The target is the bacterial tRNA (guanine-N(1)-)-methyltransferase.

Target sequence: MPYPITVLTLFPEMILQAVSHSIIGRAIGNEILDIKVLDIRDFATDKHKTVDDEPYGGGAGMVMKVDVVVAAIREAKKASQGAKVVLMSASGRPFNQAVAKRYASHLGGIILVCGHYEGIDERVAAHYVDEEVSVGDFVLSGGEIPALAILDATARLLPGVLGNAESLDVESHENGLLESPQYTRPQVFEGHEVPAVLLSGNHKEIELFRTKEAIEKTKRMRPDIKLQLEPEPPPMQLGRPRELDNG

Starting minibinder: MSLRELRRALRRTVRELRREGFRVQVYRSDGQIFLTLISPDGRRFFAFFTKKGRLRIIYPSRRRRR

Every structure and binding effect described here is a computational prediction, not a measurement.

The first mutant is F48T/R56K. The binder's F48 rests on the target's G25 and I28, and its R56 forms salt bridges with the target's E31 and D34. In this variant, the predicted interaction is weakened. T48 reaches only I28, and K56 loses the salt bridges. Either change could be responsible, and new hydrogen bonds and a salt bridge elsewhere do not compensate. The starting design remains the current lead.

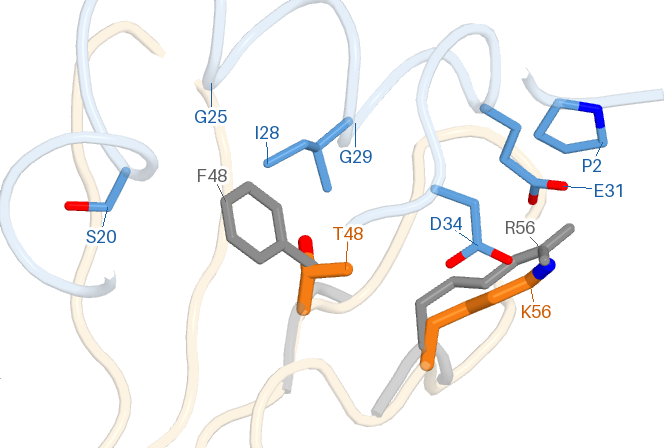
F48T/R56K near the target's G25, I28, E31 and D34, with old side chains gray, new ones orange and target residues blue. Each close-up shows one of several predicted models, with close polar atoms joined by dashes; the text follows the consensus of the predictions, so the two can differ.

F34S/F46P replaces binder rings that lie against the target's S20 and L16, respectively. As a result, predicted affinity falls sharply. No reliable complex emerges. Both mutations remove nonpolar surface, and proline may also disrupt its strand.

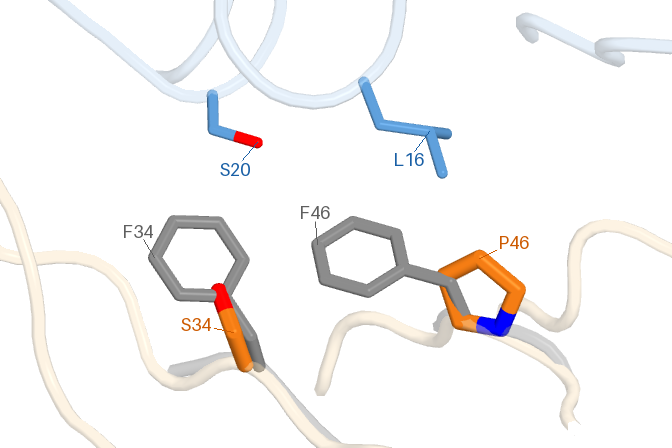
F34S/F46P laid onto the earlier design's pose, beside the target's L16 and S20.

In F46H/K52R, the original side chains touch the target's L16 and E31, respectively. The modelled complex binds less tightly than that of the current lead. Both contacts survive, so they do not explain the loss, though polar histidine may suit a leucine less well than phenylalanine does.

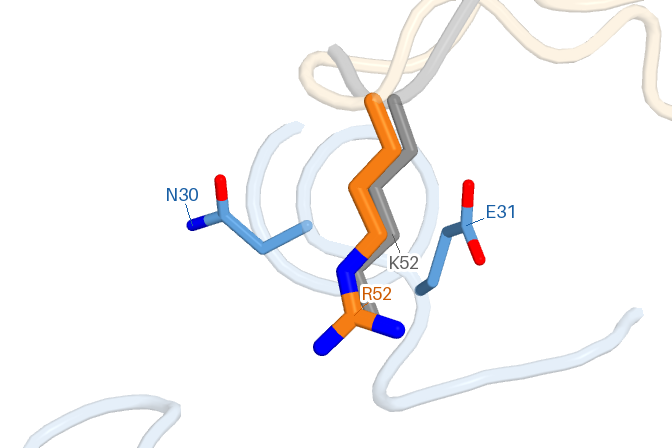
K52R beside the target's N30 and E31.

K51S/Y59F changes a loop lysine that makes a backbone hydrogen bond with the target's G29, and a tyrosine lying on the target's P12, L16 and V37. It is expected to leave binding about as is. S51 keeps the backbone bond and adds hydrogen bonds to G29 and the target's N30. F59 covers the same nonpolar patch, suggesting that the hydroxyl is dispensable. The mutations are not carried forward.

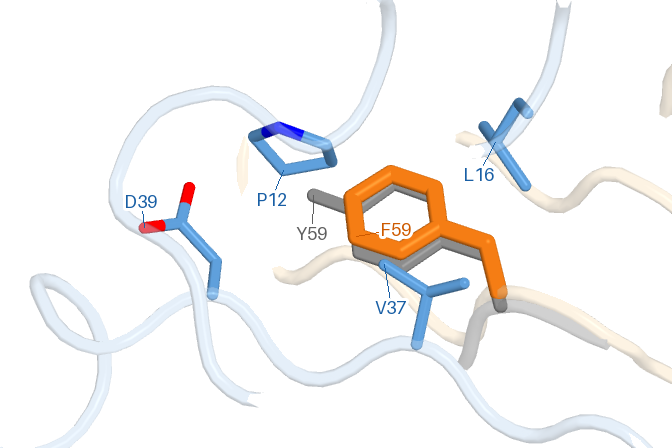
Y59F with the target's P12, L16, V37 and D39.

Q32H/K52E alters a glutamine set against the target's G25 and R26, and the lysine beside the target's E31. Predicted binding is severely impaired. The binder finds no dependable placement. E52 would put one negative charge beside another, although the histidine could also be at fault.

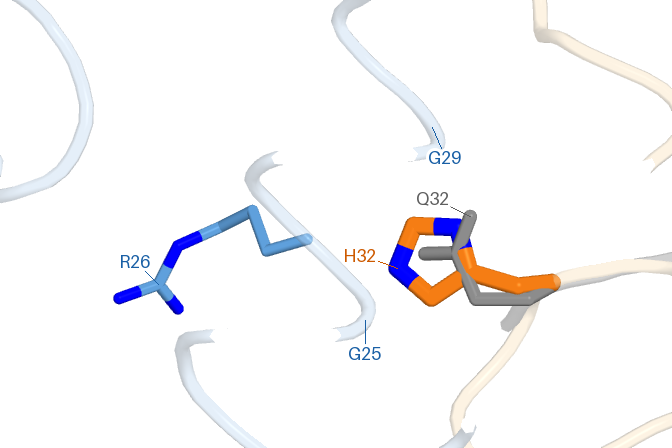
Q32H near the target's G25, R26 and G29.

Q32R/R56W replaces the same glutamine and the arginine paired with the target's E31 and D34. Carrying these mutations, the binder is predicted to interact far more weakly than the current lead. Its position is uncertain. Tryptophan cannot form the salt bridges, and R32 may be repelled by the target's R26.

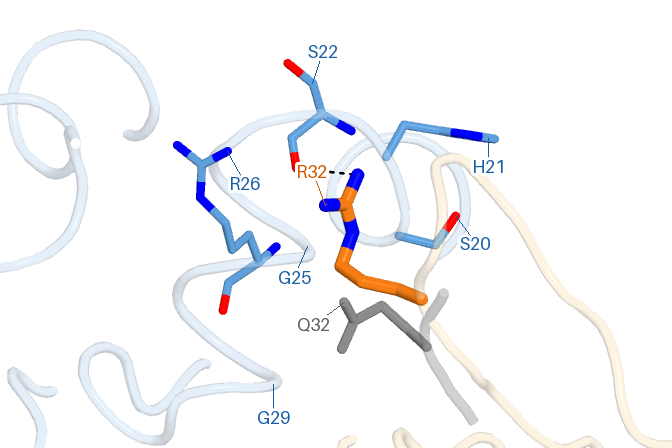
Q32R near the target's S22, G25 and R26.

D30E/F34W enlarges a loop aspartate that hydrogen-bonds to the backbone of the target's S22, and the ring on the target's S20. In this mutant, the computed interaction is greatly weakened. There is no trustworthy complex to inspect, but one possibility is that tryptophan lacks room among its present neighbors.

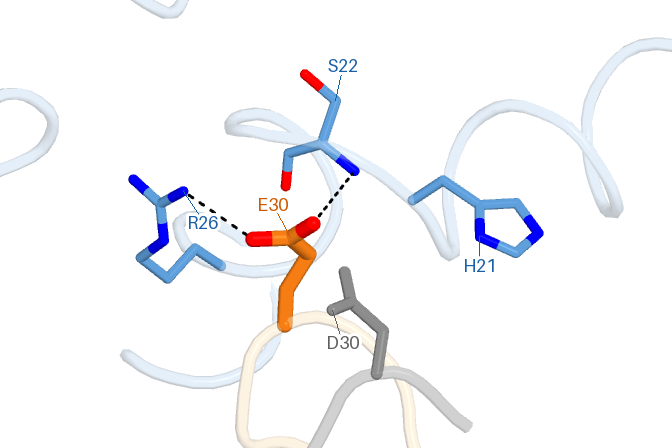
D30E beside the target's H21, S22 and R26.

I57M/R62V changes an isoleucine whose backbone bonds to the target's K36, and an arginine that contacts the target's D42 and F43 and pairs with its E75. Predicted affinity decreases as a result. M57 keeps the backbone bond, but V62 makes no lasting contact. The binder's I58 also loses its backbone bond to the target's V37, and Y59 leaves the target's P12 and L16. The arginine may help anchor this strand.

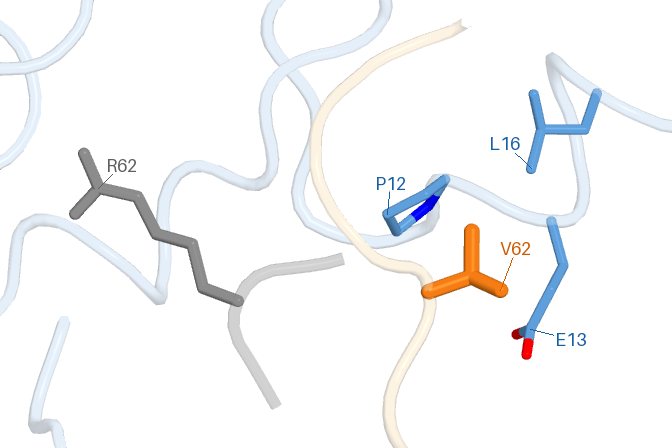
R62V with the old binder laid onto the new pose, showing the target's P12, E13 and L16.

D30V/F34A again alters the binder's contacts with the target's S22 and S20. The complex is predicted to be much less tight than that of the current lead. No convincing arrangement is found. Valine's side chain cannot hydrogen-bond and alanine offers little surface, so both could contribute.

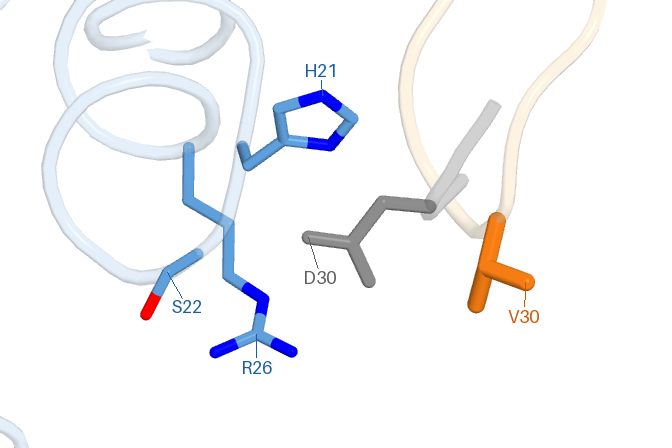
D30V beside the target's H21, S22 and R26.

F46M/I58M changes two binder residues that touch the target's L16. I58 also touches the target's I35 and pairs with the backbone of its V37. The mutations are expected to weaken binding. Both methionines reach L16 and the backbone bond holds, but I35 is lost. Flexible chains may fit here less snugly than a ring and a branched side chain.

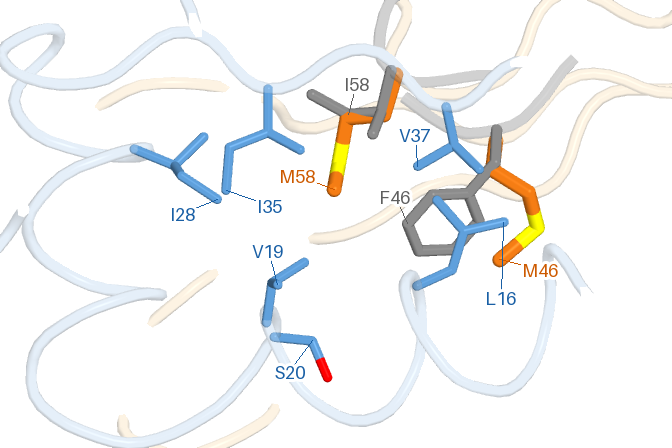
F46M/I58M near the target's L16, I35 and V37.

D30E/K51N changes the loop residues bonded to the backbone of the target's S22 and G29, respectively. Predicted binding is improved. Both bonds persist, the longer E30 also rests on and hydrogen-bonds to the target's H21, and N51 bonds to the target's N30. These additions probably help, though neither mutation is tested alone, and bonding to N30 brought no clear gain in K51S/Y59F. This mutant becomes the current lead.

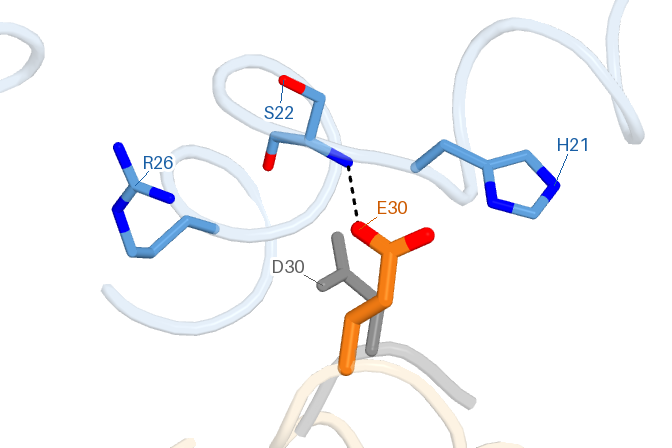
D30E with the target's H21, S22 and R26.

F34W/F48S replaces the binder's ring on the target's S20 and its ring on the target's G25 and I28. With these mutations, the modelled interaction is stronger than that of the current lead. W34 spans S20, G25 and I28, while S48 only grazes the target. The binder's P60 gains the target's L38, and I58 leaves L16. Tryptophan seems to take over the surface vacated by F48, which could explain why it fared badly in D30E/F34W, where F48 remained. The current lead now carries D30E/F34W/F48S/K51N.

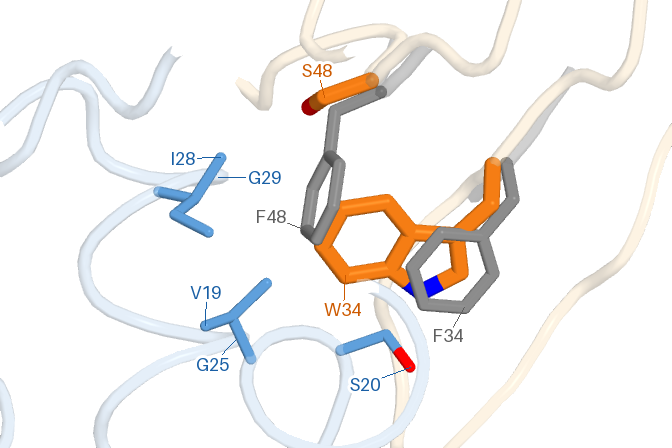
F34W/F48S with the target's V19, S20, G25, I28 and G29.

S29K/I58F changes a serine that skims the target's S20 and H21, and the isoleucine contacting the target's I35 and V37. In this variant, the predicted interaction is much weaker. K29 hydrogen-bonds to S20 and H21, and F58 reaches the target's L16 and I28, but the I35 contact and the backbone bond to V37 disappear. The bulky ring may push the paired strands apart.

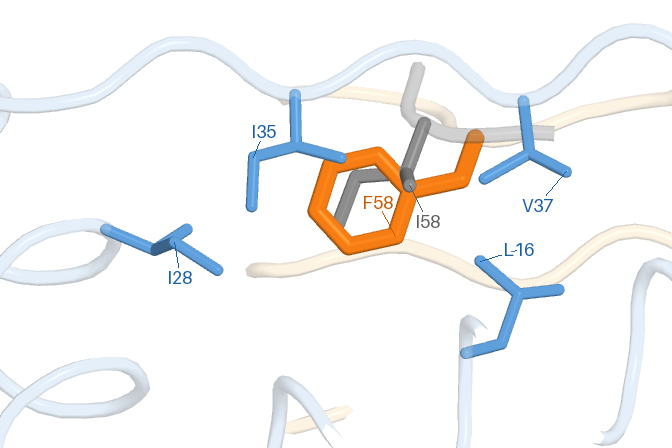
I58F among the target's L16, I28, I35 and V37.

F46I/R63Y replaces the ring on the target's L16 and an arginine that pairs with the target's D39 and D42, close to its like-charged R41. As a result, computed affinity drops. I46 still touches L16, and Y63 bonds to the R41 backbone and rests on the target's D42 and K49. However, the salt bridges at 63 vanish, as does the one from the binder's R62 to the target's E75. That loss may outweigh any relief from repulsion.

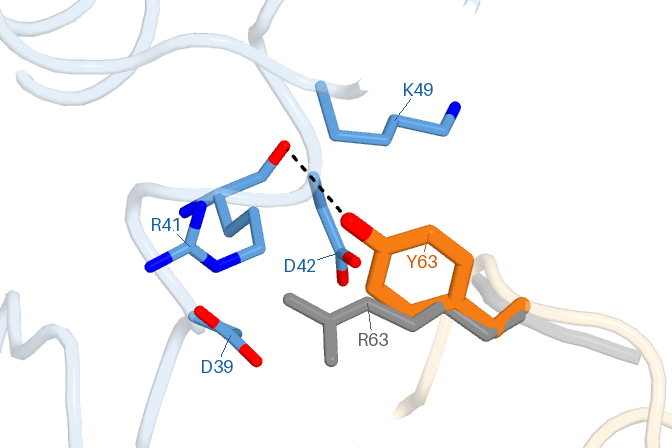
R63Y with the target's D39, R41, D42 and K49.

W34S/P60V removes the tryptophan covering the target's S20, G25 and I28, and the proline on the target's L38. The predicted complex is looser than that of the current lead. S34 and V60 make only glancing contact. The binder's Q32 picks up G25 and I28, but its E30 lets go of the target's H21 and S22. With both 34 and 48 small, this helix is probably too thinly covered.

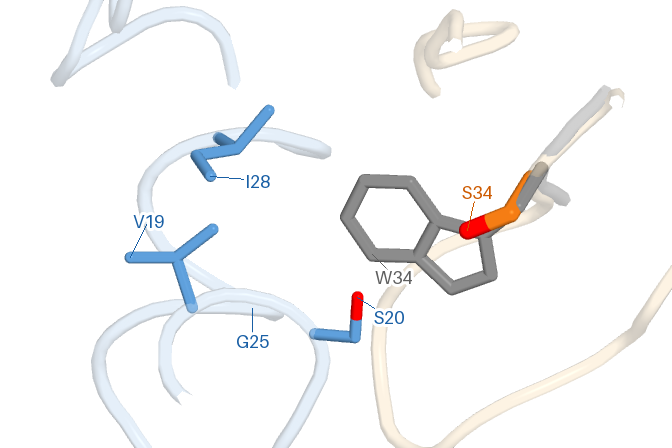
W34S with the target's V19, S20, G25 and I28.

R56Y/I58A changes the arginine paired with the target's E31 and D34, and the isoleucine on the target's I35. It is expected to weaken binding greatly. Y56 touches the target's P2, E31 and D34 and hydrogen-bonds to E31, but has no charge. A58 keeps the backbone bond to the target's V37 without reaching I35. Lost charge pairing and lost packing are both plausible causes.

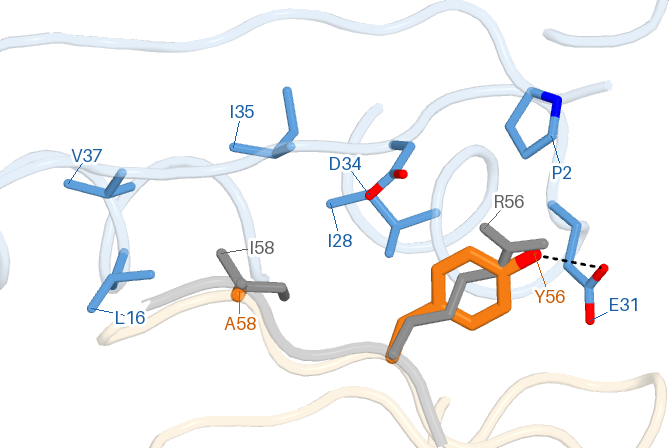
R56Y/I58A near the target's P2, E31, D34, I35 and V37.

T50Y/I58L replaces a threonine that touches the target's G29 and hydrogen-bonds to its E31, along with the isoleucine on its I35. Predicted binding is heavily impaired. The complex cannot be modelled with confidence. Tyrosine may be too large here, or leucine may suit the strand less well than isoleucine.

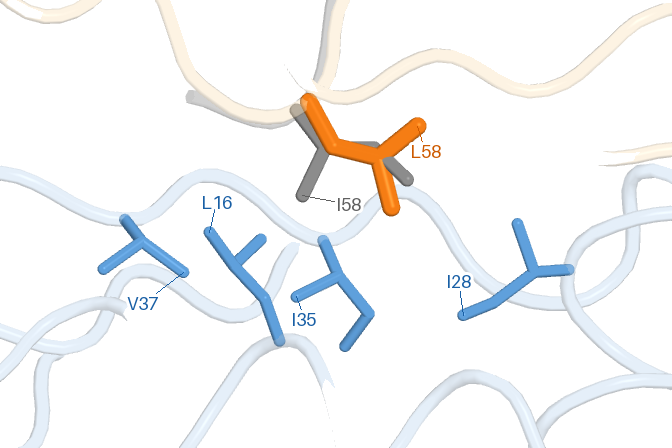
I58L among the target's L16, I28, I35 and V37.

The best design overall is D30E/F34W/F48S/K51N, which has a confidently modelled interface and is predicted to bind far better than the start.

Final sequence: MSLRELRRALRRTVRELRREGFRVQVYRSEGQIWLTLISPDGRRFFASFTNKGRLRIIYPSRRRRR

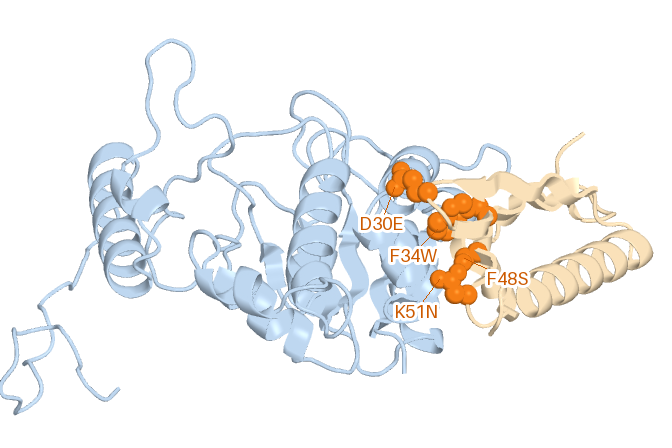
The final complex, with the target pale blue, the binder pale orange and side chains that differ from the start as orange spheres.

Although every mutation was tested in a pair, the predictions favor a binder strand that pairs with the target's V37 backbone, with isoleucine at 58 against the target's I35. They favor an aromatic ring at 59 over the target's P12, L16 and V37, and phenylalanine at 46 on L16. The target's S20, G25 and I28 are best covered by tryptophan at 34 with a small residue at 48.

Around this core, the favored binder has E30 reaching the target's H21 and S22, Q32 against its R26, and T50 and N51 along its G29, N30 and E31. Arginine is preferred at 56 for the target's E31 and D34, and at 62 and 63 for its D39, D42 and E75. The predictions argue against removing those charges, placing an acid at 52, replacing I58, leaving both 34 and 48 small, or introducing W34 while F48 remains.